User: I want to understand what makes a small binder suit this target, a DUF455 family protein from an Anaerolineales bacterium. Here are the sequences.
Target: MSPTCYPIQAERTMDPITELDTLSDPDYLAAFAAGSLPPRLWTHYAHIRMAWLVLSELPFPLAVQRIRSGILNYNTVALGRPEAYHESITLCYAHLIAGALRPDQPWPDFVTANPDLFSNSKAYLGRFYSQDRLFSDEARQGFVLPDLAPLPRQAALEAYLATGP
Starting binder, 66 residues: MSSEEARRKLSEMRDQYREMKEKGIPISPELRLEFFPIALDAKAAGVKPTPEEKDIIQDLILYNSA

Folding the sequences together gives this model.
């Protein structure tokens, strides 16, 4: 490593998950909120960590509002792509994470305990949503319920949706 | 972007993605970031993806959406 042996060393890769793990929760949330978190670190793992942190501190209705506005802001400020936001995927994962929370559980233990949340999301969400439904403009712009199988604890999500928080 | 340009970029992305999978080269986060705008622009331009392209687009949306 050294600028003197070649103008730019070939990328010294730290896996984005490992690199994200080096950030404290306050530093991570601040970088996300400011839009300064590098987009290469804005992975599925990072999405879940952000949502987990918000859901760990706020009741579900308030947490959802914070997660939605946070992702919309990040997509706008850091990515320049506000249209990348997907409401059905966002709310679906917020709901799934909320059901998986345990009191006083550290983030690494949450990750270990919940492999499905961190696995291939196309396969996992495909248990509940057809591809046509999940990837429709309707699902991206607003929340749609699954068409193949109910989500875990779906009655609780439906109750939330009915109150229009 | 024109639908013609979006179609071309989508085809180039598909070919590159296929080649990397065939060679066992993982798709890096940096490359996914390069591909993601191509997927979004194709949708906005009304380009109809092939089945292979549709699968890639879905993977990119999921990677960047949650």
How does the starting design sit?

Advisor: A caution first: the structures and the binding effects here all come from computer models, not from measurements. In the modelled complex, the binder's second and third helices and its C-terminal tail make the contacts. On helix 2, Leu33 lies against the target's Pro39, Pro37 touches target Arg81, and Phe36 sits on target Ala84. Asp41 and Lys43 form salt bridges with target Arg81 and Asp137. On helix 3, Asp55, Gln58 and Asp59 gather around target Lys122, while Ile61 and Leu62 meet target Phe135. At the tail, Ala66 reaches target His44 and Tyr93. This design is the first incumbent.

User: How would you characterise the impact of P37H on the bound state?

Advisor: The bound state is predicted to be strongly stabilised, so this mutant becomes the incumbent. Pro37 only touches target Arg81. His37 keeps that contact and adds hydrogen bonds to Arg81 from both its side chain and its backbone. The likely gain is polar bonding that proline's side chain can't offer. It outweighs the loss of the salt bridge between the binder's Lys54 and target Asp132.

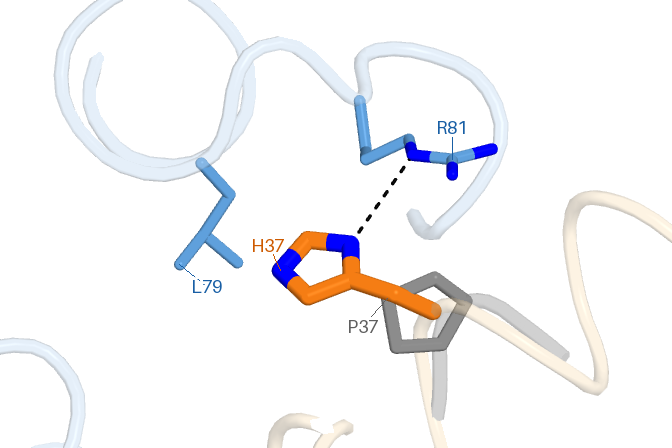
P37H on the binder beside target Leu79 and Arg81, with the old side chain gray, the new one orange and the target's residues blue. These views use one predicted model apiece and draw its polar contacts as dashes; only those that persist from model to model count as bonds in the text.

User: Is L40E, also on helix 2, something I'd regret ordering, binding-wise?

Advisor: Probably; binding is predicted to get much worse, and the incumbent stays. Leu40 rests against target Arg81. Glu40 instead forms a salt bridge with target Arg140, but His37 loses its backbone hydrogen bond to Arg81, and Lys43 ends up near Arg140, where like charges repel. The new salt bridge probably doesn't repay the lost nonpolar contact.

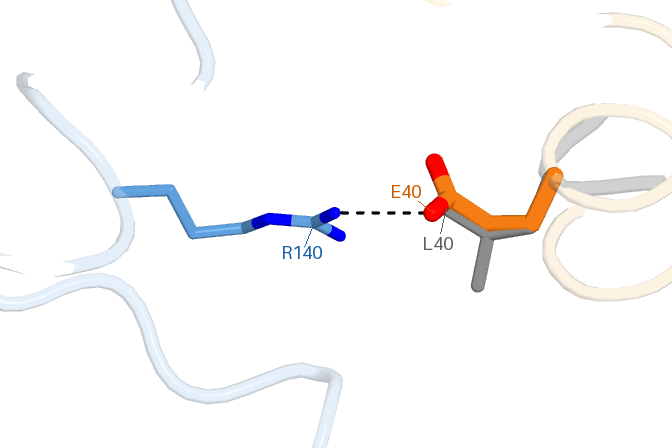
L40E near target Arg140, with the old binder laid onto the new pose.

User: Near the end of helix 3, does Y63H help or hurt?

Advisor: Hurts, and by a large margin in the predictions, so the incumbent is kept. Tyr63 makes only light contact with target Trp42, Thr43 and His44. The model doesn't place His63 reliably, so its contacts can't be read, and they don't explain so large a drop.

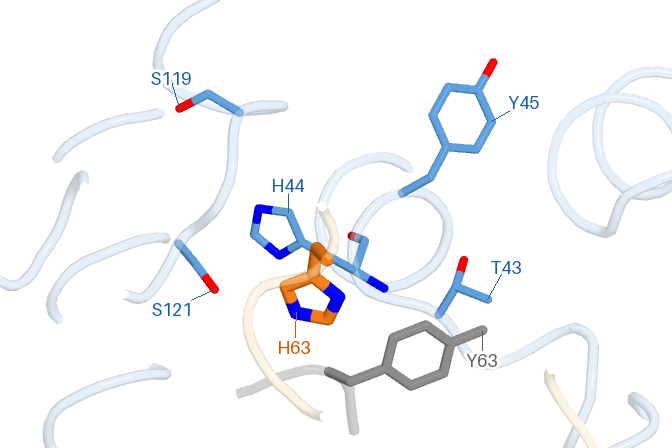
Y63H laid onto the earlier design's pose, near target Thr43, His44, Tyr45, Ser119 and Ser121.

User: Back to position 40. How would you characterise the impact of L40I on the bound state?

Advisor: The bound state is predicted to be strongly destabilised, and the incumbent holds. Ile40 is as greasy as Leu40 but only grazes target Arg81, and His37 again loses its backbone hydrogen bond there. Since leucine and isoleucine differ only in how they branch, side-chain shape probably matters here.

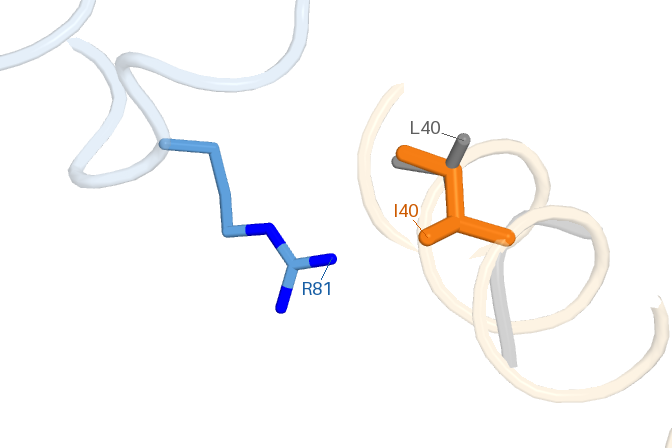
L40I near target Arg81, with the old binder laid onto the new pose.

User: Is L40M something I'd regret ordering, binding-wise?

Advisor: Probably; the predicted loss of binding is again large, and the incumbent is unchanged. Met40 does keep the contact with target Arg81. Elsewhere, Gln58 lets go of target Gln131, and Lys43 comes close to the like-charged Arg140. Those shifts may contribute, but the contacts at position 40 itself don't explain the result.

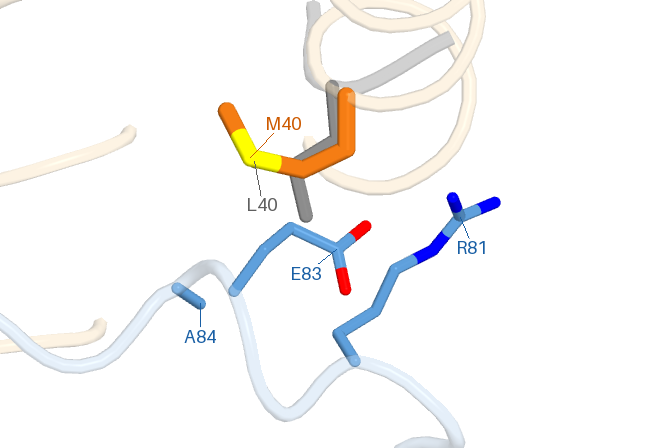
L40M beside target Arg81, Glu83 and Ala84.

User: What about a double mutant, F36I/L40E: does it help or hurt?

Advisor: Hurts, badly, according to the predictions; the incumbent remains. Phe36 sits on target Ala84 and Leu40 on target Arg81, and neither replacement is placed with confidence. L40E is already predicted to be very harmful alone, so this mutant says little about F36I by itself.

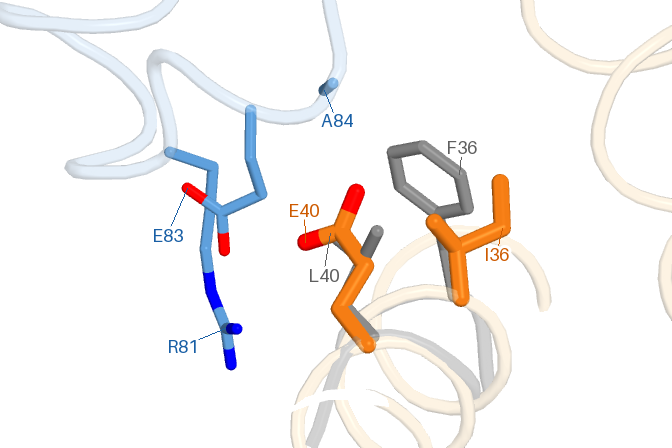
F36I/L40E laid onto the earlier design's pose, near target Arg81, Glu83 and Ala84.

User: On helix 3, how would you characterise the impact of N64M on the bound state?

Advisor: The bound state is predicted to be destabilised, so the incumbent stays. Asn64 contributes a backbone hydrogen bond to target His47. Met64 keeps it and even gains contact with target Leu79. On contacts alone this looks like an improvement, so they don't explain the loss.

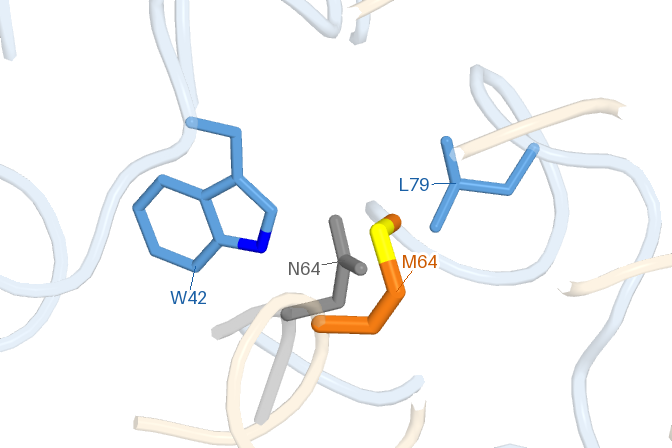
N64M near target Trp42 and Leu79.

User: Is Q58E/N64F something I'd regret ordering, binding-wise?

Advisor: No, it is predicted to improve binding, and it becomes the incumbent. Gln58 touches target Gln131 and Phe135. Glu58 still meets Phe135, hydrogen-bonds to Gln131 and adds a salt bridge with target Lys122, a sensible match of opposite charges. Phe64 keeps the backbone hydrogen bond to target His47. Lys54 regains its salt bridge with target Asp132, while Asp55 loses its own with Lys122. The two mutations came together, so neither can claim the gain.

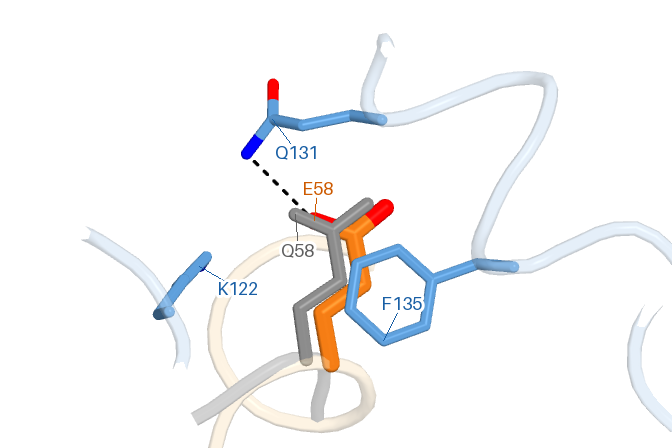
Q58E beside target Lys122, Gln131 and Phe135.

User: With Glu58 in place, does D55S help or hurt?

Advisor: Hurts, with a large predicted loss, and the incumbent is kept. Asp55 has only light contact with target Lys122 and Gln131, and Ser55 has no lasting contact with the target. Losing a negative charge near Lys122 is a plausible cause, though the modest contacts leave the size of the drop unexplained.

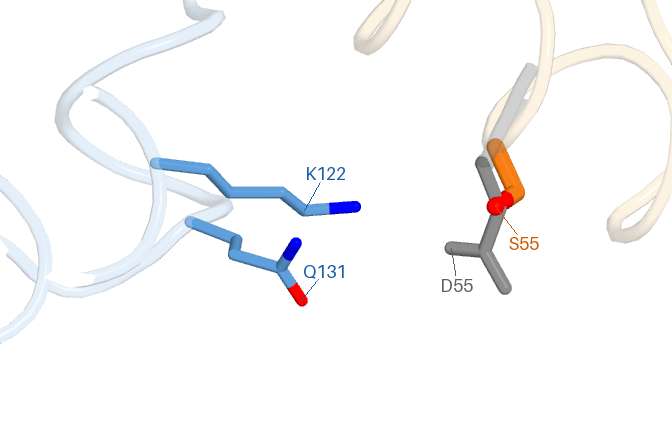
D55S near target Lys122 and Gln131.

User: How would you characterise the impact of D41W, on helix 2, on the bound state?

Advisor: The bound state is predicted to be strongly destabilised; the incumbent holds. Asp41 forms a salt bridge with target Arg81, whereas Trp41 finds no stable partner. Its neighbours shift too: Leu33 moves from target Pro39 to Arg81, and Leu40 from Arg81 to Glu83. The likely problem is that a neutral side chain can't replace the charge pairing with Arg81.

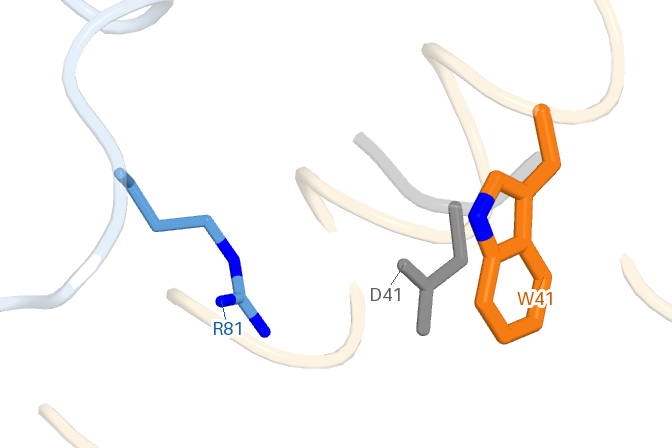
D41W near target Arg81.

User: Is L33M something I'd regret ordering, binding-wise?

Advisor: Probably; binding is predicted to get worse, and the incumbent stays. Leu33 lies against target Pro39 and Leu79, and Met33 touches the same two residues. The contacts give no reason for the loss.

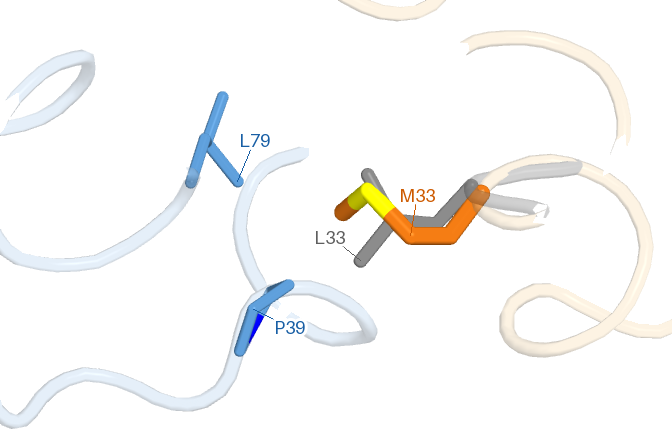
L33M beside target Pro39 and Leu79.

User: Another pair, K43Y/D59Y: does it help or hurt?

Advisor: Hurts, and the predicted loss is large, so the incumbent remains. Lys43 pairs with target Asp137, and Asp59 with target Lys122. Tyrosine is uncharged at neutral pH and can form neither salt bridge, which probably counts against the mutant. Neither tyrosine is confidently placed, and the pair can't show which mutation costs more.

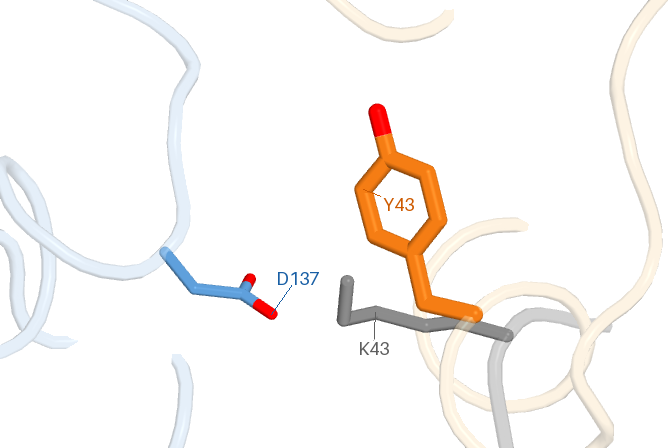
K43Y near target Asp137.

User: The incumbent has changed since L40E came up. How would you characterise its impact on the bound state now?

Advisor: The bound state is again predicted to be strongly destabilised, and the incumbent is unchanged. As before, Glu40 trades Leu40's contact with target Arg81 for a salt bridge with target Arg140. Leu33 also leaves target Pro39, and His37 loses its backbone hydrogen bond to Arg81. The nonpolar contact still seems worth more than the new charge pair.

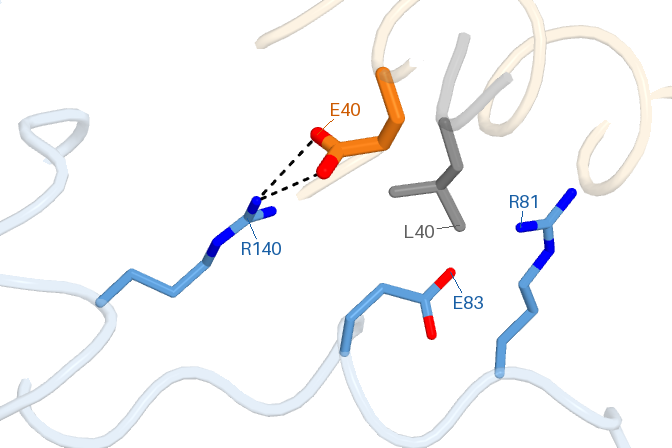
L40E on the newer incumbent, near target Arg81, Glu83 and Arg140.

User: Position 37 is histidine now. Is H37F something I'd regret ordering, binding-wise?

Advisor: No, it is predicted to improve binding, and it becomes the incumbent. His37 touches and hydrogen-bonds to target Arg81. Phe37 gives up those hydrogen bonds but lies against both Arg81 and target Leu79. A larger, greasier ring probably suits Leu79 better. Nearby, Glu30 gains a salt bridge with target Arg40, and Pro29 meets target Pro16.

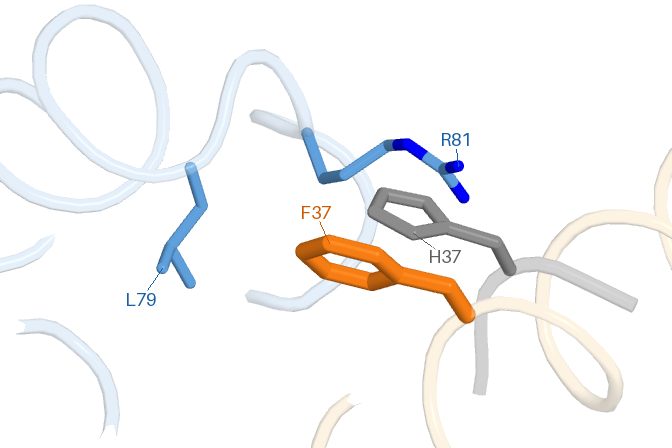
H37F beside target Leu79 and Arg81.

User: In the tail, does S65M help or hurt?

Advisor: Hurts, by a large predicted margin; the incumbent stays. Ser65 makes a backbone hydrogen bond to target His44 and touches target Ile89. Met65 loses both and leans on target Ala84 and His86 instead. Leu40 also loses Ala84, and Ala66 loses His44. The bulkier side chain probably disturbs a close fit.

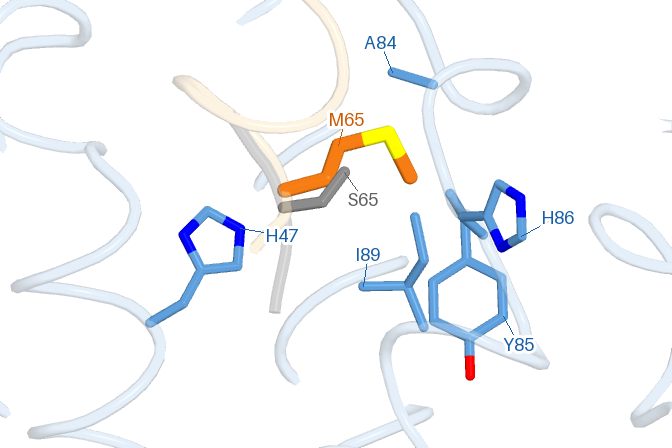
S65M near target His47, Ala84, Tyr85, His86 and Ile89.

User: How would you characterise the impact of Y63A on the bound state?

Advisor: The bound state is predicted to be destabilised, so the incumbent holds. Tyr63 covers target Thr43 and shares a backbone-to-backbone hydrogen bond with target His44. Ala63 keeps only slight contact with target Trp42 and His44. The likely cause is the loss of tyrosine's large side chain. New hydrogen bonds from Ser65 to target Ala84 and from Ala66 to His44 don't make up for it.

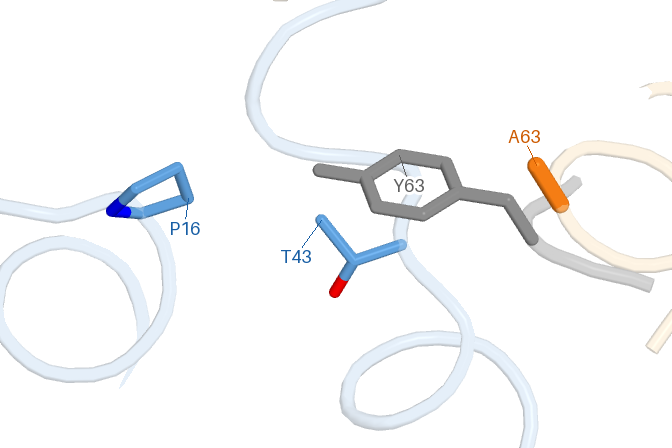
Y63A near target Pro16 and Thr43.

User: Y63H was judged on an older incumbent. Is it something I'd regret ordering now, binding-wise?

Advisor: Probably; binding is still predicted to get worse, though not by the large margin seen earlier, and the incumbent stays. His63 keeps both the contact with target Thr43 and the backbone pairing with His44. What disappears is Ser65's backbone hydrogen bond to His44, which may contribute but is thin evidence.

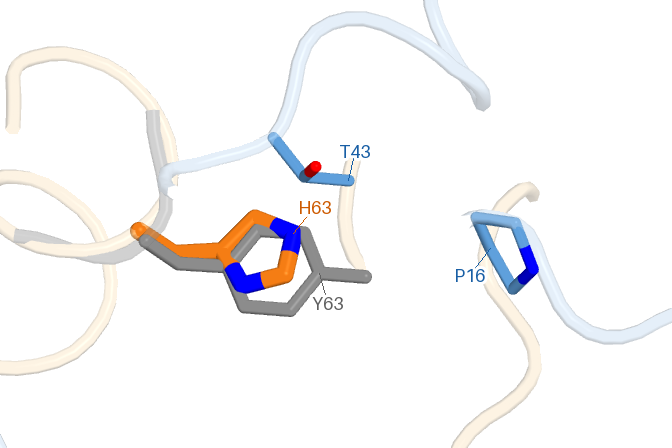
Y63H on the newer incumbent, near target Pro16 and Thr43.

User: So which design comes out on top?

Advisor: The H37F mutant, which carries P37F, Q58E and N64F relative to the start and is predicted to bind far better than it.
Final binder: MSSEEARRKLSEMRDQYREMKEKGIPISPELRLEFFFIALDAKAAGVKPTPEEKDIIEDLILYFSA

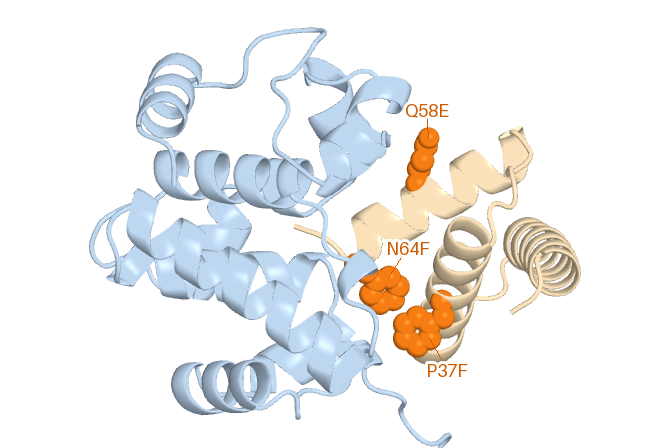
The whole final complex, with the target pale blue, the binder pale orange and the side chains that differ from the start shown as orange spheres.

User: What does this target want from a binder?

Advisor: The predictions favor a greasy strip on helix 2, flanked by charges that match the target's.

Position 37 faces target Arg81 and Leu79. Histidine is predicted to beat proline there, and phenylalanine to beat histidine. Position 40 should stay leucine: glutamate, isoleucine and methionine are all predicted to be much worse, even when a new salt bridge forms or the contact with Arg81 survives. Leucine is also favored over methionine at 33.

For charge, keep Asp41 opposite target Arg81 and an acid at 55, near target Lys122. Lys43 and Asp59 pair with target Asp137 and Lys122; replacing both with tyrosine is predicted to be very costly, though their shares are unknown. Glu58 also suits Lys122, but its benefit was seen only together with Phe64. Methionine at 64 was predicted to be harmful on an earlier incumbent.

Near the tail, keep Tyr63 over histidine or alanine, and keep Ser65 small, since methionine there is predicted to cost a lot. Avoid swapping buried leucines for lookalikes, and don't count on one new contact to rescue a mutation: several mutants here gain one and are still predicted to bind worse.